# Editing a nanobody against an ABM domain-containing protein

The starting design is a 121-residue nanobody that rests all three binding loops, CDR1 to CDR3, on its target, an ABM domain-containing protein.

Target sequence: MKAMIAWWDLGASQQTAGTLRAFIREEAGKSWSHIPGLVLKFWISSPEQNRWGAVLIWESAEAAGAARLPRSAAEIIGHPLDFREWFDVEATVEGDHGLPSLDGLGPALQPPPEQPGT

Starting binder: QVQLQESGGGLVQPGGSLRLSCAASGFYDINYDTYWVRQAPEKGLEWVSVIDTFTRLIYYADSVKGRFTVSRDNAKNTLYLQMNSLKPEDAAQYYCAKAKFRGSRLKIAVRGQGTQVTVSS

The two are predicted to dock like this:
Amino acid sequence: MKAMIAWWDLGASQQTAGTLRAFIREEAGKSWSHIPGLVLKFWISSPEQNRWGAVLIWESAEAAGAARLPRSAAEIIGHPLDFREWFDVEATVEGDHGLPSLDGLGPALQPPPEQPGT
Amino acid sequence: QVQLQESGGGLVQPGGSLRLSCAASGFYDINYDTYWVRQAPEKGLEWVSVIDTFTRLIYYADSVKGRFTVSRDNAKNTLYLQMNSLKPEDAAQYYCAKAKFRGSRLKIAVRGQGTQVTVSS
Repeated sequence: MKAMIAWWDLGASQQTAGTLRAFIREEAGKSWSHIPGLVLKFWISSPEQNRWGAVLIWESAEAAGAARLPRSAAEIIGHPLDFREWFDVEATVEGDHGLPSLDGLGPALQPPPEQPGT
Repeated sequence: QVQLQESGGGLVQPGGSLRLSCAASGFYDINYDTYWVRQAPEKGLEWVSVIDTFTRLIYYADSVKGRFTVSRDNAKNTLYLQMNSLKPEDAAQYYCAKAKFRGSRLKIAVRGQGTQVTVSS
């Protein structure tokens, strides 16, 4: 089982966290959910560092290498990743959480909050 | 294990063109991207282009953008670097490499013997 952590520093891109959230909202559930060997993907950002990225968990290195990726943020950010590292997953524990599922969480995949003035 | 072999170098005039080839065999490692890099005498390695192994997207160094193009022949497992509008500063030994950045340094895991590009003034 392999984990990948990757991000871009957005300073050299026309993209922002806001534009990337909109992009993910359009691409989410359908594009990534059917990829063989993908265990989990979640998108991450750091507003202080102007960073956008993702964490991917794969069943194997072979599955990740064979994957045909959907259209992703990489295609619209316009420059190479500023960071990417691969890790072996040594162990996993699922916490005793009250969430019904990990699927569809986060502000990019939730309906926008009510907008009273903009 | 990956093995790489570069070819297609030679002598050209300024403004000329060359196409470099990189034959690959025994290939895949998700930790490394595929680069064209170059080294001029008394200079360090400079990356020219990269294919992201995960996304398959291709990027170019600013010094070559618009002049150099990477392409691939999957049937031959061969990577090409088309170099147009060549300048004297493009003269170097060119390498096809499996590599990744660690901070500001390019760490080469595998490269071929290289092929020489000379641009006569």

All structures, and all verdicts on whether binding rises, falls or holds, are computed rather than measured. Numbering is sequential along each chain, not by an antibody scheme.

The binder's CDR2 sets F54 in a hydrophobic patch and lays Y59 against a target loop. Along a target strand, binder D33 and D52 form salt bridges with R84, while binder K100 and R102 pair with E85.

## Step 1: N31H/R102S

Problem: N31 in CDR1 grazes target W86, and R102 in CDR3 pairs with target E85. Does N31H/R102S push affinity up or down?

Solution: Neither direction, the prediction suggests, so the starting design stays. H31 packs against target W86, while S102 has no lasting contact. A gain may offset a loss.

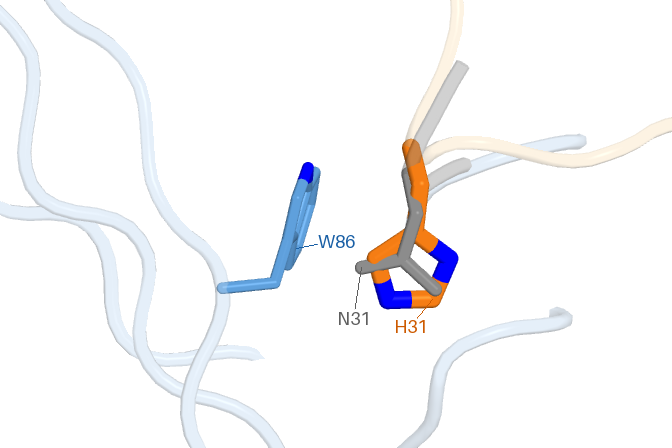
N31H beside target W86, with the old side chain gray, the new orange and the target blue. Dashes in these pictures mark polar contacts in a single prediction; the discussion ignores those that don't recur across predictions.

## Step 2: F54L/L57K

Problem: F54 nestles among target M4, L56, W58, L69 and W86, while L57 lies on target helix residues A74 and E75. Does F54L/L57K enhance affinity?

Solution: No, predicted affinity is diminished. L54 keeps only target M4 and W86, and K57 adds a salt bridge to target E75. Position 57 may prefer a nonpolar group despite that pairing, but neither edit is isolated.

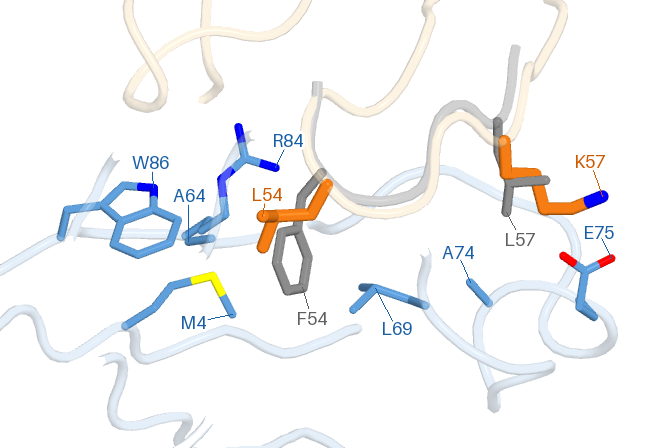
F54L/L57K near target M4, A74, E75 and W86.

## Step 3: F54I/R56N

Problem: F54 occupies the hydrophobic patch, and binder R56 hydrogen-bonds to the backbone of target G65. Does F54I/R56N make the association less stable?

Solution: Yes, the modelled association is less stable. No reliable pose emerges, so contacts cannot explain why.

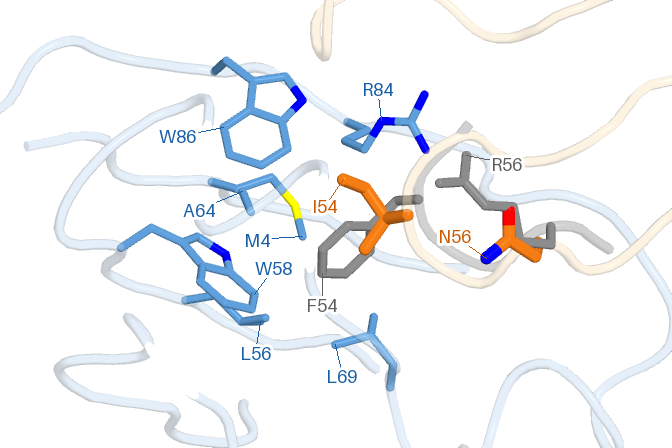
F54I/R56N near target M4, W58, L69 and W86.

## Step 4: D33W/Y59H

Problem: D33 in CDR1 pairs with target R84, and Y59 rests on target H79 and P80. Does D33W/Y59H make a weaker binder?

Solution: Yes, a weaker binder is predicted. W33 touches target P80, L81 and R84, H59 keeps the loop contacts, and binder F54 gains target A64. Extra packing may not repay the lost salt bridge and smaller ring at 59.

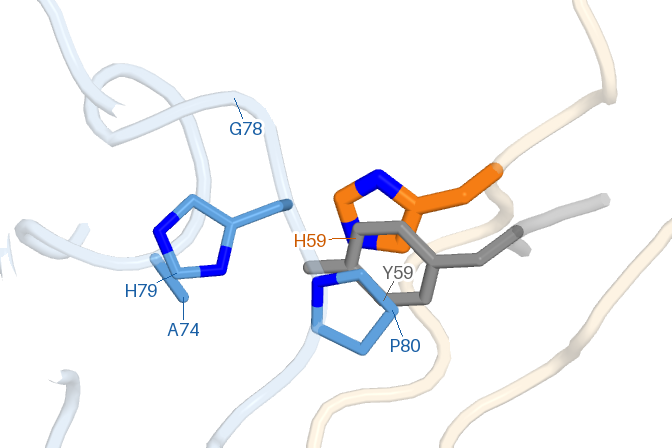
Y59H beside target H79 and P80.

## Step 5: F54L/F101R

Problem: F54 sits in the hydrophobic patch, while F101 in CDR3 has no steady partner. How does F54L/F101R compare with the best design so far?

Solution: It outperforms that design in predicted affinity, and both edits carry forward. L54 touches target M4, A64 and W86. R101 forms a salt bridge with target D82, binder G103 bonds to D82 backbone to backbone, and binder R102 meets target F83. Better anchoring of CDR3 is plausible, though the edits share the credit.

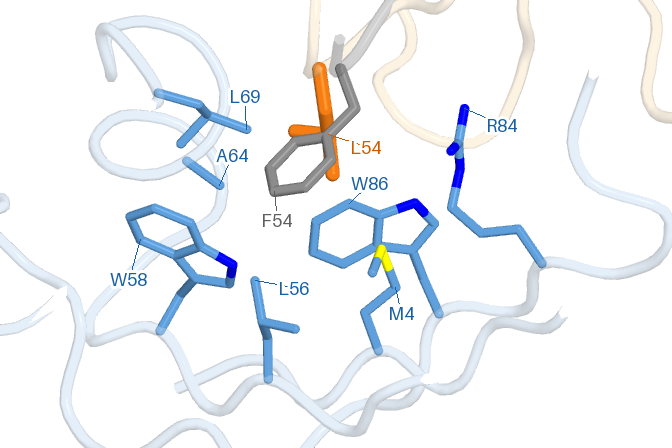
F54L among target M4, A64, L69 and W86.

## Step 6: R56G/R101K

Problem: R56 bonds to target G65, and R101 pairs with target D82. Is R56G/R101K worse at binding than the best design so far?

Solution: Yes, it is computed to be worse. K101 keeps the salt bridge, but G56 loses contact and binder L54 leaves target A64. Glycine's lack of a bonding side chain is a likely cost.

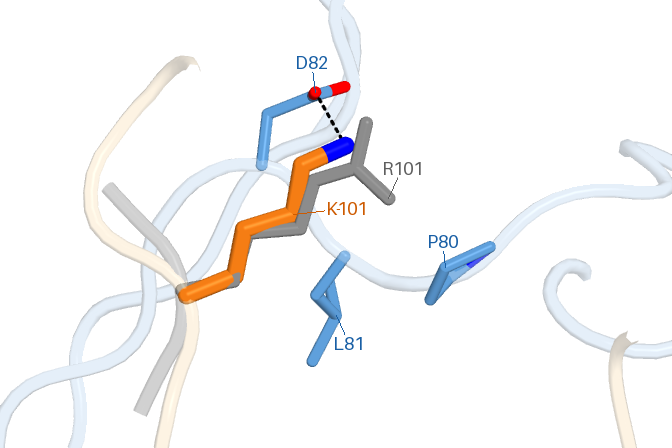
R101K beside target P80, L81 and D82.

## Step 7: I30F/L54I

Problem: I30 in CDR1 touches target A61 and W86, with a backbone hydrogen bond to the latter. L54 touches target M4, A64 and W86. Which way does I30F/L54I move affinity?

Solution: Down, by prediction. F30 keeps its packing without the bond, and I54 shifts to target L69. Binder N31 gains a backbone bond to target R84, but binder R56 releases target G65. The altered shapes may unseat both loops.

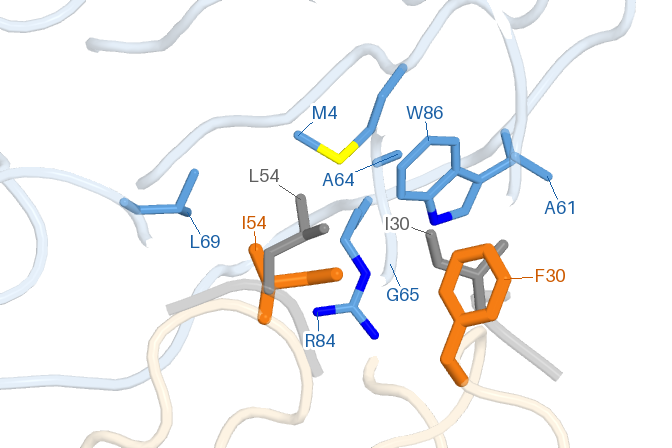
I30F/L54I near target M4, A61, L69 and W86.

## Step 8: V50I/Y59S

Problem: V50 in CDR2 touches target P80. Y59 covers target G78 through P80 and bonds to target A74's backbone. Does V50I/Y59S show enhanced affinity?

Solution: No, computed affinity is diminished. Both new residues touch only target P80. Binder L54 and R101 gain target L69 and L81 respectively, but CDR3 loses several strand contacts. Serine is probably too small to cover the loop.

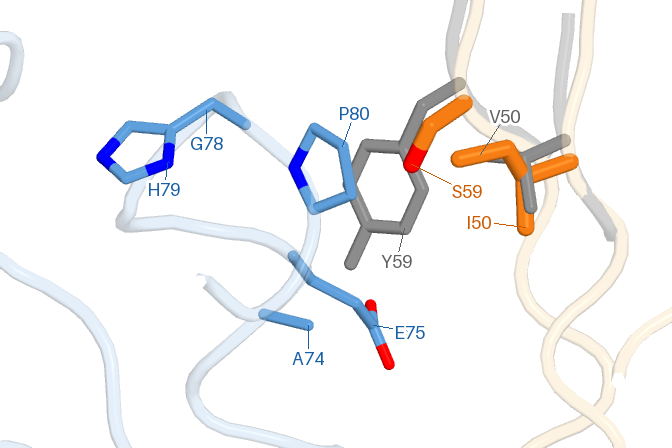
V50I/Y59S near target A74, H79 and P80.

## Step 9: L57W/R101Y

Problem: L57 lies on target A74 and E75, and R101 pairs with target D82. Does L57W/R101Y destabilize the association?

Solution: Yes, it is expected to be less stable. W57 keeps the helix contacts and its neighbors gain others, but Y101 disengages, and CDR3 loses its hold on target D82 and F83. The missing positive charge may be responsible.

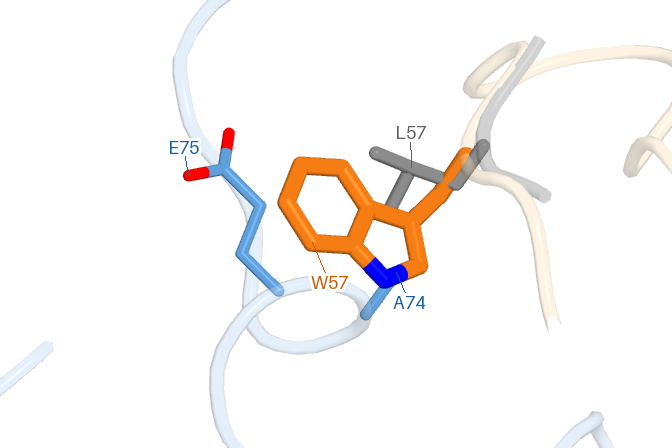
L57W beside target A74 and E75.

## Step 10: D52F/Y59S

Problem: D52 in CDR2 pairs with target R84, and Y59 covers the target loop. Does D52F/Y59S weaken the binder?

Solution: Yes, predicted binding is far weaker, with no dependable pose. Y59S also appears in the milder loss of step 8, hinting that removing R84's acidic partner adds harm.

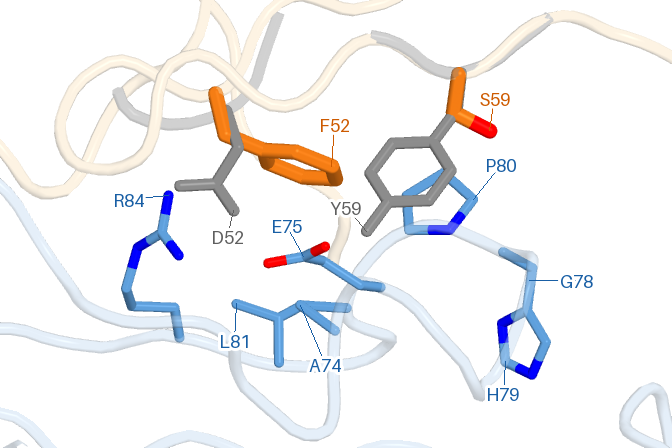
D52F/Y59S laid onto the earlier design's pose, near target H79, P80 and R84.

## Step 11: I30P/R56K

Problem: I30 touches target A61 and W86, and R56 bonds to target G65. How does I30P/R56K compare in affinity?

Solution: It is predicted to fall short of the best design so far. P30 retains packing and bonding with target W86, but K56 finds no stable partner, and contacts with target A61 and A64 lapse. Charge alone may not replace arginine's reach and bonding geometry.

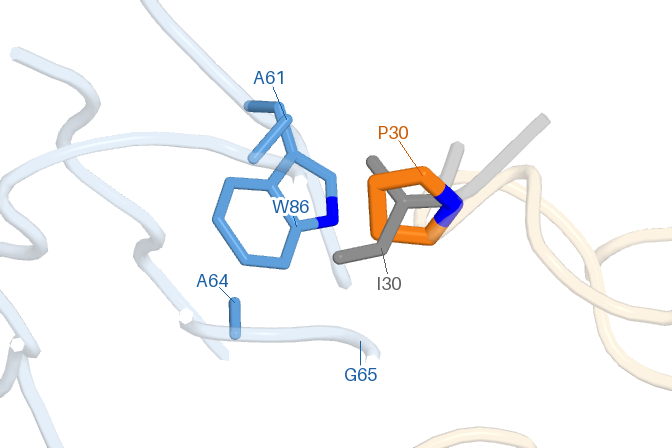
I30P beside target A61 and W86.

## Step 12: I30P/T53V

Problem: I30 rests on target A61 and W86, while T53 in CDR2 only brushes target R84. Is I30P/T53V worse at binding?

Solution: No, it is modelled as about equivalent, and is not kept. P30 holds target W86, V53 still brushes target R84, and target A61 and A64 again lose contact. This points toward R56K as the trouble in step 11, unless valine compensates here.

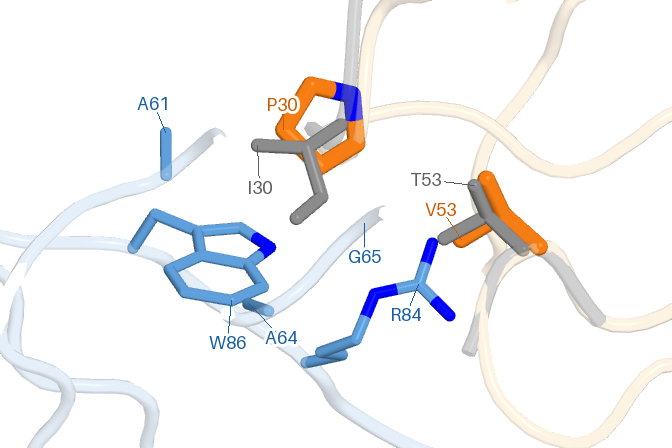
I30P/T53V near target A61, R84 and W86.

## Step 13: Y59D/R101K

Problem: Y59 spans target A74 and the loop around P80, and R101 pairs with target D82. Does Y59D/R101K send affinity up or down?

Solution: Far down, in the prediction. Without a trustworthy pose the cause is uncertain, but a short, charged aspartate seems a poor substitute for a broad ring.

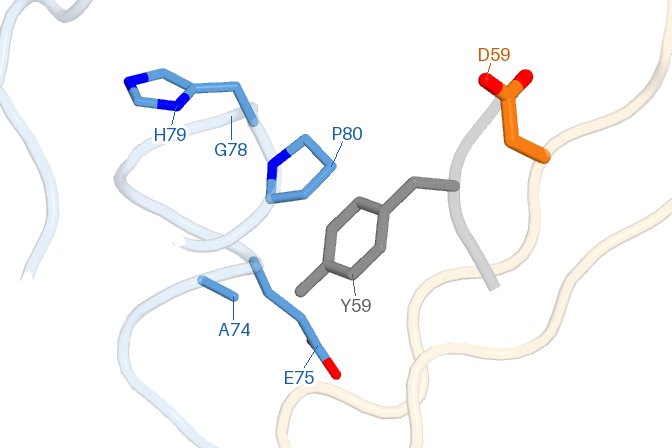
Y59D near target A74, E75, H79 and P80.

## Step 14: I30F/L57H

Problem: I30 contacts target A61 and W86, and L57 contacts target A74 and E75. Is affinity enhanced by I30F/L57H?

Solution: No, modelled affinity is diminished. H57 keeps its partners and F30 adds target G65, yet the hydrogen bonds to target W86 and G65 vanish. Step 7 loses the same bonds, suggesting phenylalanine is too bulky here.

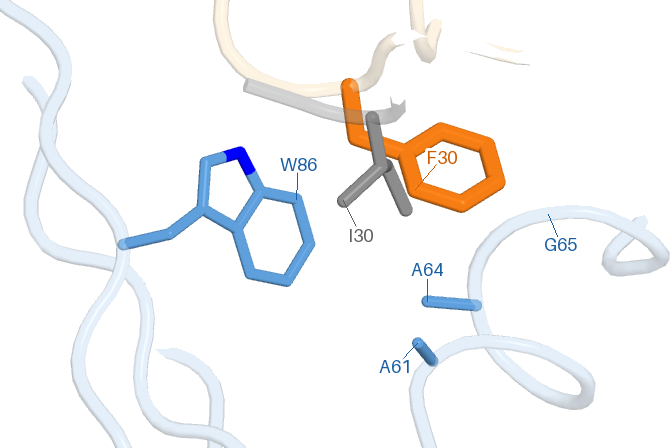
I30F beside target A61, G65 and W86.

## Step 15: T53V/R102Y

Problem: T53 skims target R84, while R102 lies against target F83 and forms a salt bridge with E85. Does T53V/R102Y make the association less stable?

Solution: No, it is predicted to become more stable, and both edits carry forward. Y102 packs against target F83 and E85 and hydrogen-bonds to E85. V53 adds no contact, and binder L54 leaves target A64. Tyrosine's ring and hydroxyl may suit this strand, though its effect is not isolated.

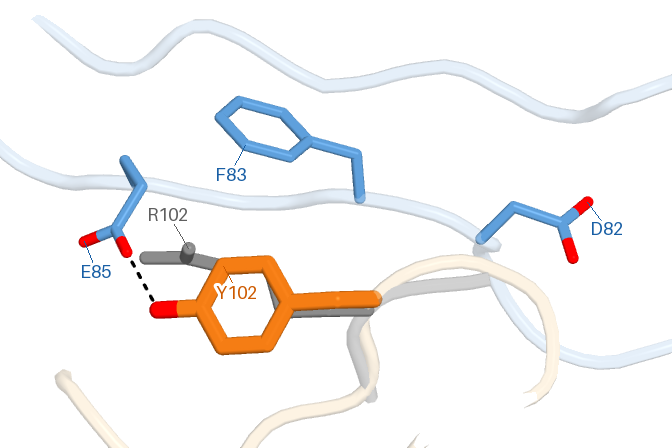
R102Y beside target D82, F83 and E85.

## Step 16: Y59V/R101L

Problem: Y59 bonds to target A74 and covers the loop, while R101 touches target P80 and pairs with D82. Does Y59V/R101L bind worse than the best design so far?

Solution: Yes, far worse by computation. V59 reaches only target H79, L101 makes glancing contacts, and binder Y102 loses its hydrogen bond. Losing both loop coverage and the salt bridge probably outweighs new packing on target A64 and S72.

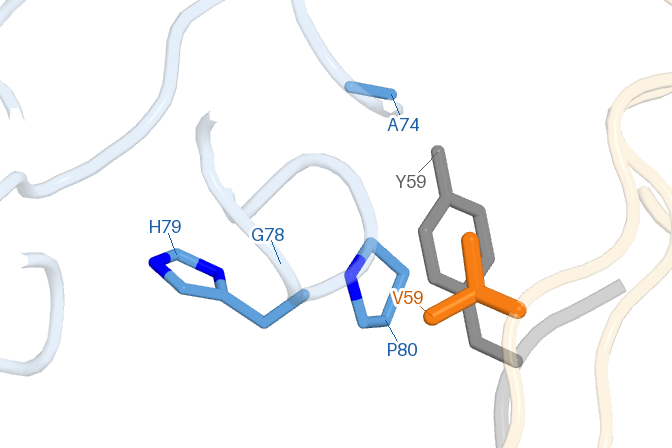
Y59V beside target A74, G78, H79 and P80.

## What this target wants

The overall best design is T53V/F54L/F101R/R102Y. It is predicted to bind far better than the start, with moderate confidence in its interface.

Final binder: QVQLQESGGGLVQPGGSLRLSCAASGFYDINYDTYWVRQAPEKGLEWVSVIDVLTRLIYYADSVKGRFTVSRDNAKNTLYLQMNSLKPEDAAQYYCAKAKRYGSRLKIAVRGQGTQVTVSS

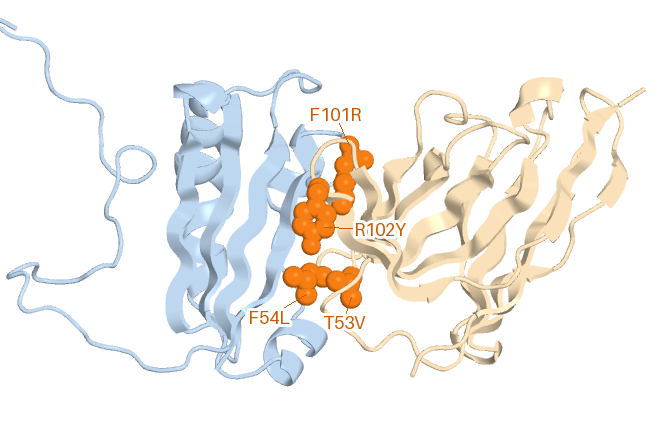
The final complex, target pale blue and binder pale orange, with changed side chains as orange spheres.

Along the target strand, the predictions favor complementary partners: binder D33 and D52 for R84, binder R101 for D82, and binder K100 for E85. They also favor tyrosine at binder 102 over target F83 and E85, with binder G103 supplying a backbone bond.

Elsewhere on the binder, they favor tyrosine at 59 over the target's P80 loop, leucines at 54 and 57 for packing, arginine at 56 for the backbone of target G65, and a compact nonpolar residue at 30 against target W86.

Because the edits come in pairs, individual preferences remain inferences. The predictions argue against shrinking binder Y59, replacing the aspartates with aromatics, removing the charge at 101, shortening 56, or placing isoleucine at 54 or phenylalanine at 30.